The target is the nonstructural protein from Dulem virus 197, or possibly one domain of it: MTIFAIYDLKAKKFVSYYVVDNTADFIRSIVSLVNSGKEENNLVKYSDEFELYKIGVIDSIDGSISALHELVGLLSDFRGAVAHV
The starting antibody Fv, with each chain numbered sequentially from its own first residue: VH: QVQLQQSGAELVRPGTSVKMSCKAAGYSSTGYGIGWIKQRPGHGLEWIGDIDIRNGKTNYNEKFKVKATLTADTSSVTAYMQLSSLTSEDSAIYYCTRILARGFSYWGQGTLVTVSA VL: DIVMTQSPSSLAMSVGQKVTLSCKSSQSVFDPQEQVNYLAWYQQKPGQSPKMLVYFANFLDSGVPDRFIGSGSGTDFTLTISSVQAEDLADYFCQQNLNGRSTFGAGTKLELK

Modelled complex:
């Protein structure tokens, strides 16, 4: 399993965490969210103020956690993007 | 919007060294991975290595580990690459790029290095 | 190192035609833990830096026209241009980045006629 997190550039801290078993499906959901037009969600309204990180991997057999610090992108980098199936 | 500004072209002699820079302008991110790519006509693209500007951690292609030295200055958000013991095989365009988990999203304009006797 | 083999090496096409570019890796670039292929496609126009078109095999980067279609899995990948435009004159490179050790294909040169 992979751990993703949202970093708030203005608050200078991580604010959300996601544990996922399929990175492609998760990235599709981020693309969908950012392009949803749901401006009541701060991640959509202020998408240029939030970054998506891969921060860890969880071994599904023994539960061990390996730390990472890998930038996936600014949330606004997903505006206007299309994922082909 | 991240922009990568590279230092100007270099005309140098064999056996010397050259050091080039890659400055991240407009950078507000905590992500700091800068990669270096060599391009020669007829040889395609070769990954040299990358550096985390925040902490100086490097990851080298073994082919380039002796040839290239990657350093960074955190305060100016600048990555550097030094090429040593230059030969005609080192004549190339050298790109810096922002390395993201999804791919190499932004590329500098390139630094042309010409090694000539 | 994972060897990336692109074909054809060059191709001449008319505006409006469909183009399919092939990229094959010497071993799988699929990460079973993340369920993604670490495969990207880049366009390089004459005198310019490379530009990312596709990441994770089939995700289109922001601002890239939707006529570009990435597909494939494991070791066999394609980039399709559904209707070639004059501005698509470029070299096209595939790249794998499984485990942080990137390698690139030799490229396909697309010429318009």
């Amino acid at each position: 399993m992979t751990i993703f997190a949202i970093y708030d550039l203005k608050a200078k801290k991580f604010v959300s965490y996601y544990v996922v078993d399929n990175t492609a499906d998760f990235i599709r959901s981020i693309v969908s969210l950012v392009n949803s037009g749901k401006e009541e969600n701060n991640l959509v309204k202020y998408s240029d103020e939030f970054e998506l990180y891969k921060i860890g991997v969880i071994d599904s057999i023994d539960g061990s956690i390996s730390a990472l610090h890998e930038l996936v992108g600014l949330l606004s980098d997903f505006r206007g993007a299309v994922a082909h199936v | 919007q991240v922009q990568l500004q590279q230092s100007g072209a270099e005309l140098v002699r064999p056996g010397t060294s050259v050091k080039m820079s890659c400055k991240a302008a407009g950078y507000s991110s905590t992500g700091y991975g800068i990669g270096w790519i060599k391009q020669r006509p007829g040889h395609g693209l070769e990954w040299i290595g990358d550096i985390d500007i925040r902490n100086g951690k490097t990851n080298y292609n073994e082919k380039f580990k002796v040839k290239a030295t990657l350093t960074a200055d955190t305060s100016s958000v600048t990555a550097y690459m030094q090429l040593s013991s230059l030969t005609s095989e080192d004549s190339a365009i050298y790109y810096c790029t922002r390395i993201l988990a999804r791919g190499f999203s932004y590329w500098g304009q390139g630094t042309l290095v010409t090694v000539s006797a | 190192d994972i060897v990336m083999t692109q074909s054809p090496s060059s191709l001449a096409m008319s505006v409006g035609q469909k183009v399919t570019l092939s990229c094959k890796s010497s071993q799988s670039v699929f990460d079973p833990q993340e369920q993604v292929n670490y495969l990207a496609w880049y366009q390089q126009k004459p005198g310019q830096s490379p530009k990312m078109l596709v990441y994770f095999a089939n995700f289109l980067d922001s601002g890239v026209p939707d006529r570009f279609i990435g597909s494939g899995s494991g070791t066999d990948f394609t980039l399709t241009i559904s209707s070639v435009q004059a501005e698509d004159l470029a070299d096209y490179f595939c790249q794998q980045n499984l485990n942080g050790r990137s390698t690139f294909g030799a490229g396909t040169k697309l010429e318009l006629k």
Structures and outcomes alike are computed, not measured: each verdict on binding rests on how well the interface scores in a predicted structure.

The first round combines the heavy-chain mutations R98F and I99S, in CDR-H3, with the light-chain mutations N58Q and D61N, in CDR-L2. Predicted affinity rises, and the quadruple mutant becomes the reference. The contacts do not readily explain this. Light-chain Asn58 hydrogen-bonds to target His84 through both backbone and side chain, whereas Gln58 only grazes Ala24, Arg28 and Ala83. Heavy-chain Arg98 has only slight contact with Glu51 and Leu71, and Phe98 has none that is steady. Neither Ile99 nor Asp61 touches the target steadily, before or after mutation. Which of the four matters remains open.

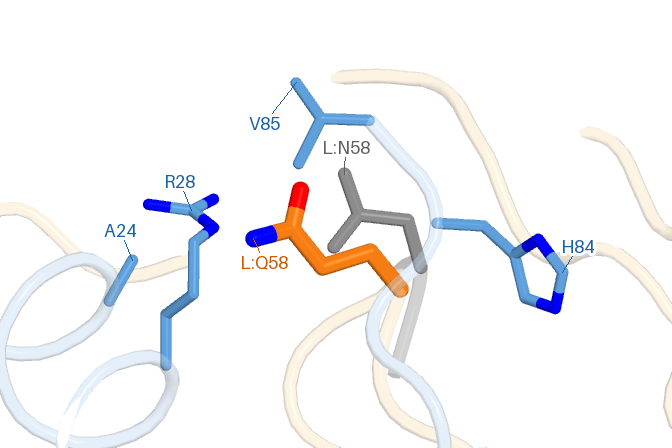
Light-chain N58Q, with the old side chain in gray, the new one in orange and target residues Ala24, Arg28, His84 and Val85 in blue. Only one of the repeated predictions is pictured each time, with dashes for its possible hydrogen bonds; a bond that most other predictions lack is treated as absent in the text.

The next round brings together heavy-chain S29E (CDR-H1) and Y106F (CDR-H3) with light-chain F59W and L60I (both CDR-L2). The variant is predicted to bind far more weakly, and the reference stands. In the reference, heavy-chain Ser29 hydrogen-bonds to target Glu51, and light-chain Phe59 lies against Ala24, Ile27 and Arg28. The model does not place the variant reliably, so its new contacts cannot be read. One plausible contributor is charge: Glu29 would bring a second negative group towards Glu51.

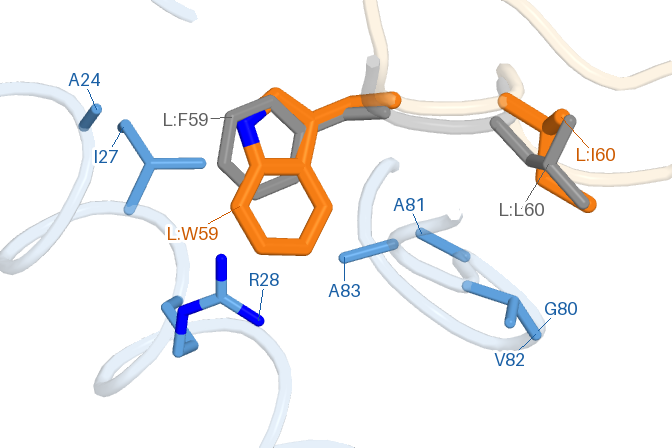
Light-chain F59W and L60I, shown with target residues Ala24, Ile27, Arg28, Gly80, Ala81, Val82 and Ala83.

Heavy-chain Y32S, in CDR-H1, is then joined by light-chain F59Y and S62R, in CDR-L2. Predicted affinity falls, and the reference is kept. Heavy-chain Tyr32 rests on target Leu71, a contact that Ser32 loses, probably because its side chain is so much smaller. Light-chain Tyr59 still packs, now against Ile27, Val31 and Ala83. Arg62 even gains a salt bridge with Asp48 and a hydrogen bond to Ser76, so added polar contacts do not guarantee a better prediction.

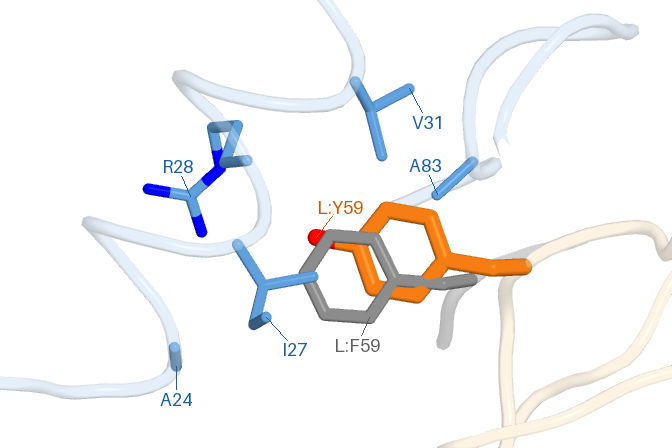
Light-chain F59Y, shown with target residues Ala24, Ile27, Arg28, Val31 and Ala83.

Heavy-chain G31S (CDR-H1), light-chain E34Y (CDR-L1) and light-chain F59Y make up the following round. The computed loss is large, and the reference is unchanged. Light-chain Glu34 holds a salt bridge with target Lys54 and backbone hydrogen bonds to Thr23. Tyrosine carries no negative charge to pair with that lysine, which may be part of the problem. The complex is not modelled with confidence, however, so the effects of the three mutations cannot be separated.

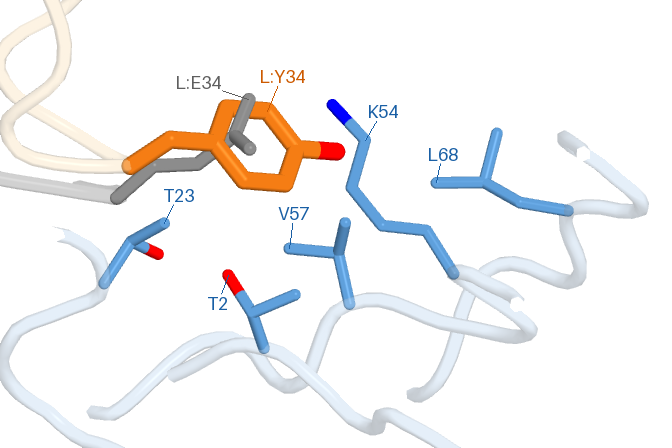
Light-chain E34Y, shown with target residues Thr2, Thr23, Lys54, Val57 and Leu68.

Another substitution at the same glycine, heavy-chain G31A, is tested with light-chain Y38M (CDR-L1) and Y55W (framework). The triple mutant is predicted to bind more weakly, and the reference remains. Ala31 gains a backbone hydrogen bond with target Leu71 and packs against His69, while Trp55 keeps Phe78 and adds Ile27. Against these gains, light-chain Tyr38 gives up its hydrogen bond to Lys54. Methionine's side chain is nonpolar and cannot replace that bond, a likely contributor to the fall.

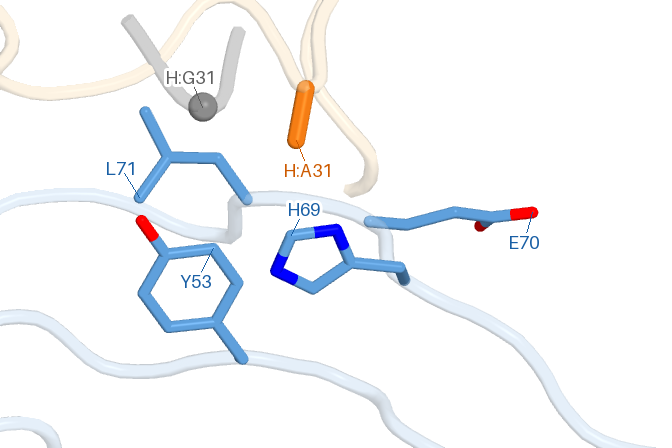
Heavy-chain G31A, shown with target residues Tyr53, His69, Glu70 and Leu71.

Four mutations come next: heavy-chain G31L, and light-chain V36I, Y38G and S62N. Predicted affinity falls again, and the reference is retained. Leu31 finds no steady contact. Light-chain Ile36 keeps target Thr23 and adds Ala24, and Asn62 still sits against Asp77, as Ser62 does. Gly38, having no side chain, loses the hydrogen bond to Lys54, which again offers a plausible though unisolated reason.

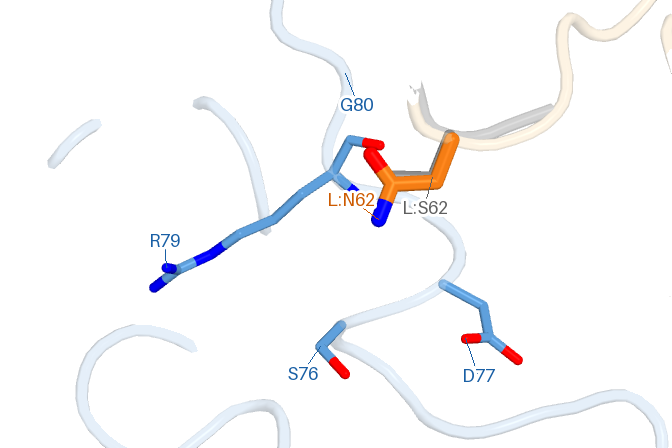
Light-chain S62N, shown with target residues Ser76, Asp77, Arg79 and Gly80.

Heavy-chain S28I (CDR-H1) and L100Y (CDR-H3) are paired with light-chain V36P (CDR-L1). The variant is predicted to bind much more weakly, so nothing is carried forward. In the reference, heavy-chain Leu100 packs against target Leu71 and light-chain Val36 against Thr23, while heavy-chain Ser28 makes only slight contact with Leu9. With the variant's pose uncertain, the contacts do not show which change is to blame.

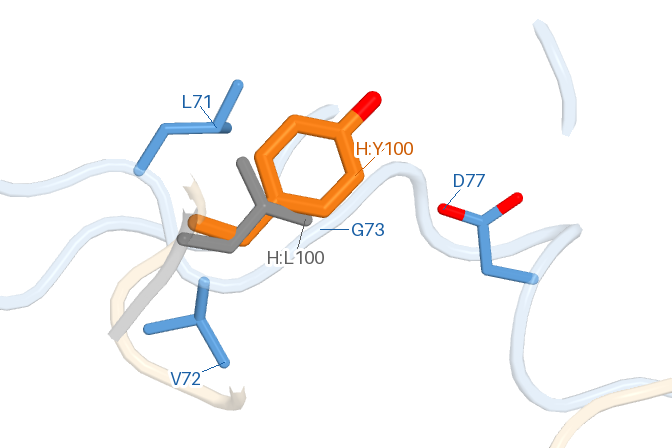
Heavy-chain L100Y, shown with target residues Leu71, Val72, Gly73 and Asp77.

In this round heavy-chain S29L and A101T accompany light-chain Q58N, which restores the starting residue at position 58. Predicted affinity falls, and the reference stays. Leu29 loses the serine's hydrogen bond to target Glu51 and makes no steady contact in exchange. Thr101 keeps its backbone hydrogen bond with Leu71 but shifts its packing from Val72 to Glu70. Asn58 packs on His84 without recovering its original hydrogen bonds. The lost bond at position 29 may contribute, since leucine's side chain is nonpolar.

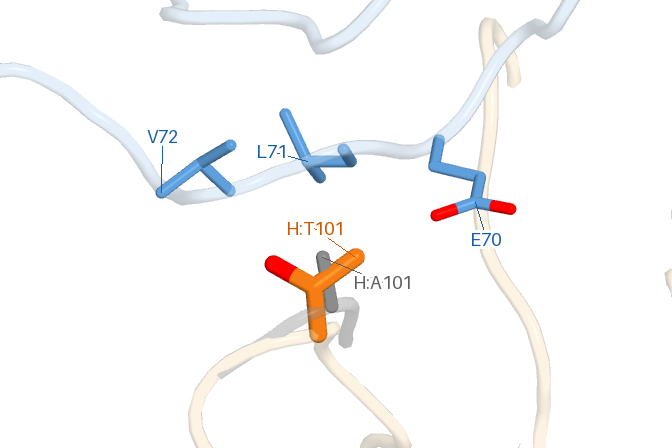
Heavy-chain A101T, shown with target residues Glu70, Leu71 and Val72.

Heavy-chain L100F is now combined with light-chain E34S and Y55A. The modelled interface is far weaker, and the reference holds. Phe100 touches more of the target than leucine does, reaching Leu71, Val72 and Gly73. On the light chain, Ser34 retains one backbone hydrogen bond to Thr23 but loses the salt bridge with Lys54, and Ala55 no longer reaches Phe78. Losing a charge pair and an aromatic contact together probably outweighs the extra packing.

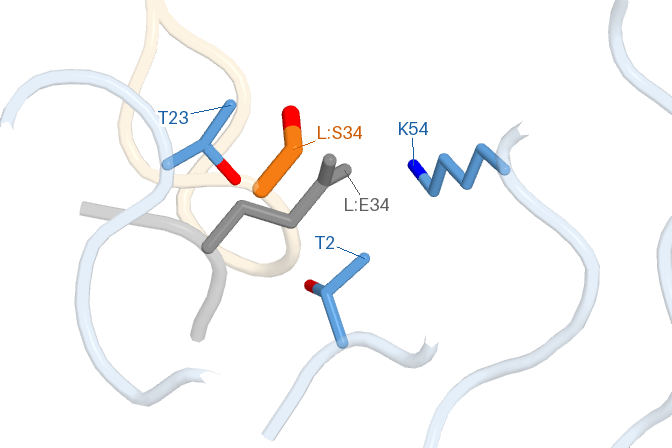
Light-chain E34S, shown with target residues Thr2, Thr23 and Lys54.

Light-chain E34Y returns, this time beside F56I and S62L in CDR-L2. The variant is predicted to bind far more weakly, and the reference does not change. Light-chain Phe56 packs against target Ile27 and Ser62 against Asp77, but the variant's own contacts cannot be read from an unreliable pose. As before, replacing Glu34 with tyrosine removes the negative charge that faces Lys54. The two tyrosine variants agree, though each carries other mutations.

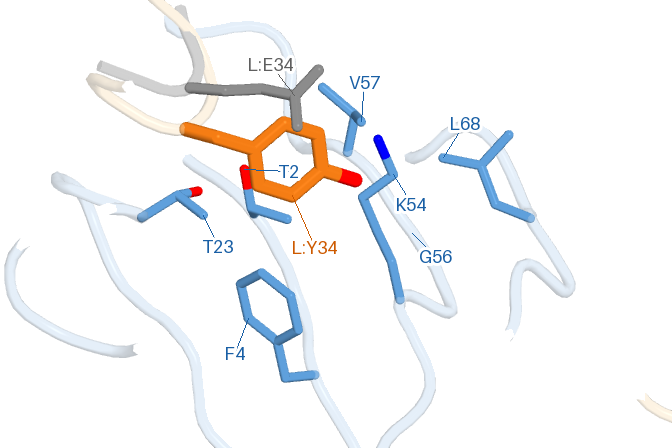
Light-chain E34Y, with the variant laid onto the earlier design's pose, near target residues Thr2, Phe4, Thr23, Lys54, Gly56, Val57 and Leu68.

Heavy-chain G31S and G33L, both in CDR-H1, are introduced with light-chain Q58N and N97G, the latter in CDR-L3. This set is predicted to bind more weakly, and the reference is kept. Ser31 packs on target Tyr53, and the neighbouring heavy-chain Thr30 gains Tyr7 and a hydrogen bond to Tyr53. Light-chain Asn58 makes only slight contact with Val85, and positions 33 and 97 have no steady contact before or after. The contacts leave the decline largely unexplained.

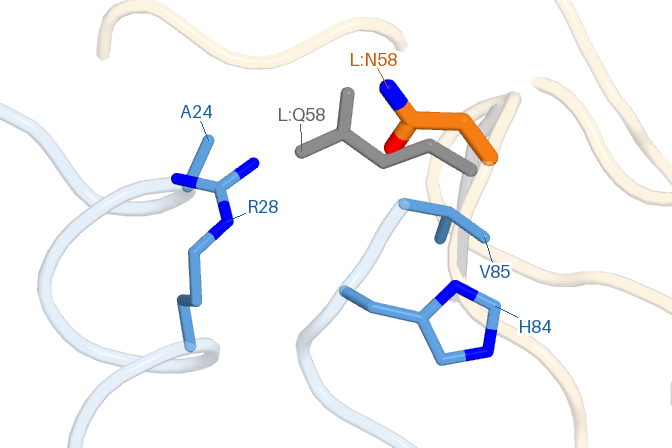
Light-chain Q58N, shown with target residues Ala24, Arg28, His84 and Val85.

Heavy-chain Y32V and R102G join light-chain F56Q and L60F. Predicted affinity drops sharply, and the reference is unaltered. Heavy-chain Arg102, in CDR-H3, forms a salt bridge with target Asp77 and hydrogen-bonds to the backbone of Val72. Gly102 has no side chain to do either, a likely part of the loss. Val32 no longer reaches Leu71, and Gln56 has little hold on Ile27. Light-chain Phe60 gains contacts with Ala81, Val82 and Ala83, without rescuing the prediction.

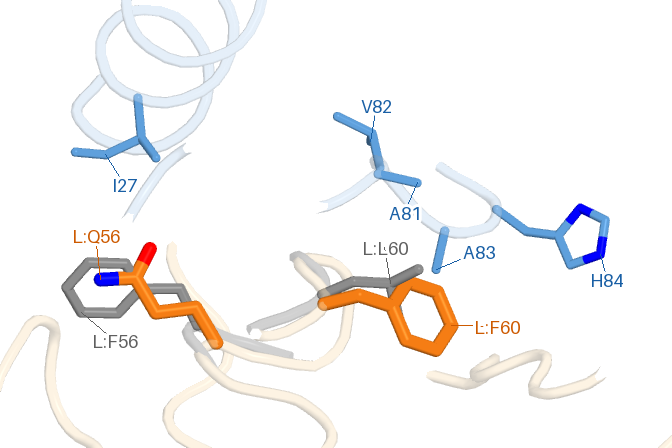
Light-chain L60F and F56Q, shown with target residues Ile27, Ala81, Val82, Ala83 and His84.

A round confined to the heavy chain follows: S28T, Y32F, L100P and R102V. The outcome is a large predicted loss, and the reference survives. Val102 still packs on target Val72 but has no charge for Asp77, which plausibly weakens this edge of the interface. Pro100 moves from Leu71 to Val72, Phe32 touches Leu71 only lightly, and Thr28 contacts Leu9 much as serine does.

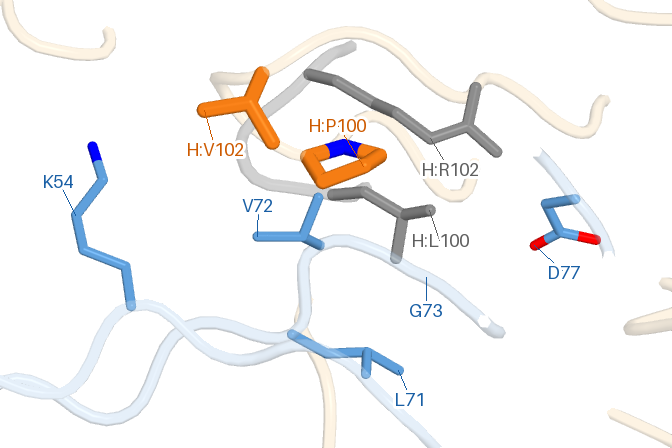
Heavy-chain R102V and L100P, shown with target residues Lys54, Leu71, Val72, Gly73 and Asp77.

Heavy-chain S28T appears again, now with S29I in CDR-H1 and S105A in CDR-H3. The variant is predicted to bind more tightly and becomes the new reference. Ile29 gives up the serine's hydrogen bond to target Glu51 but packs against Leu71 and Leu74, a nonpolar match that may favor binding. Next to it, heavy-chain Thr30 gains hydrogen bonds to Glu51 and packing on Tyr7. Position 105 makes no steady contact, and no single mutation can be credited.

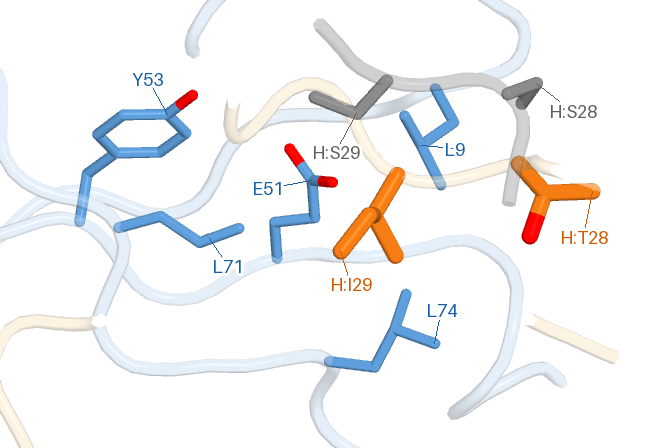
Heavy-chain S29I and S28T, shown with target residues Leu9, Glu51, Tyr53, Leu71 and Leu74.

Against this new reference, heavy-chain Y27E and G33E are combined with light-chain Q33K, in CDR-L1. Predicted affinity rises, and the triple mutant replaces the reference. Light-chain Gln33 only skims several target residues, whereas Lys33 packs on Val57 and forms a salt bridge with Asp59, an attraction of opposite charges that probably helps. Neither heavy-chain glutamate has a steady target contact, so their share in the gain is unclear.

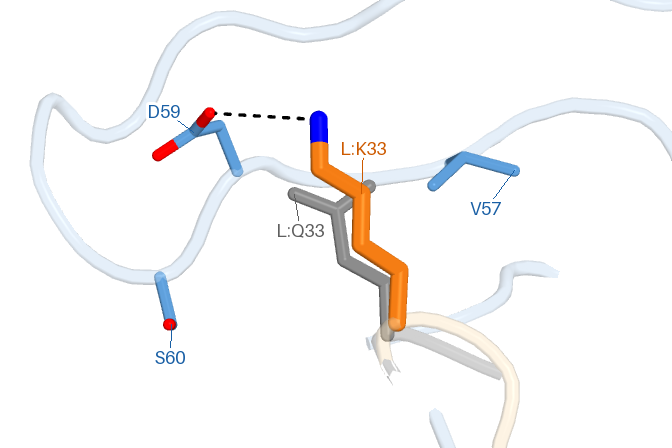
Light-chain Q33K, shown with target residues Val57, Asp59 and Ser60.

This last variant is the best design overall, predicted to bind far more tightly than the starting antibody: VH: QVQLQQSGAELVRPGTSVKMSCKAAGETITGYEIGWIKQRPGHGLEWIGDIDIRNGKTNYNEKFKVKATLTADTSSVTAYMQLSSLTSEDSAIYYCTFSLARGFAYWGQGTLVTVSA VL: DIVMTQSPSSLAMSVGQKVTLSCKSSQSVFDPKEQVNYLAWYQQKPGQSPKMLVYFAQFLNSGVPDRFIGSGSGTDFTLTISSVQAEDLADYFCQQNLNGRSTFGAGTKLELK

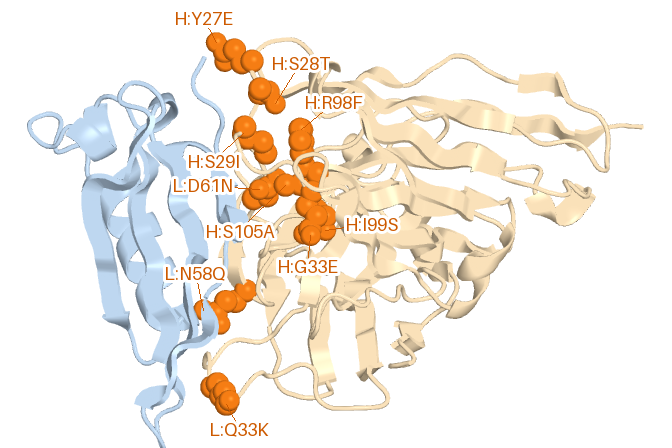
The whole final complex, with the target in pale blue, the binder in pale orange and the side chains that differ from the start as orange spheres.

Taken together, the predictions favor a binder that matches charge at the polar points of this target and fills its nonpolar patches. On the light chain, position 34 calls for a glutamate facing Lys54: both tyrosine and serine coincide with large losses. Tyr38 supports it by hydrogen-bonding to the same lysine, and Lys33 suits Asp59. On the heavy chain, Arg102 pairs with Asp77, and replacing it with glycine or valine accompanies steep declines.

Nonpolar packing does the rest. Heavy-chain Leu100 meets Leu71, and tyrosine, phenylalanine and proline all fare badly there. Light-chain Phe56 and Phe59 cover Ile27 and its neighbours, and no substitute tried at either position improves the prediction. At heavy-chain position 29, isoleucine appears in a better design while leucine and glutamate appear in worse ones, so shape seems to matter as well as polarity. Heavy-chain Gly31 is best left alone on present evidence. Because every round combines mutations, these are preferences supported by patterns, not isolated effects, and extra contacts by themselves are a poor guide to a better design.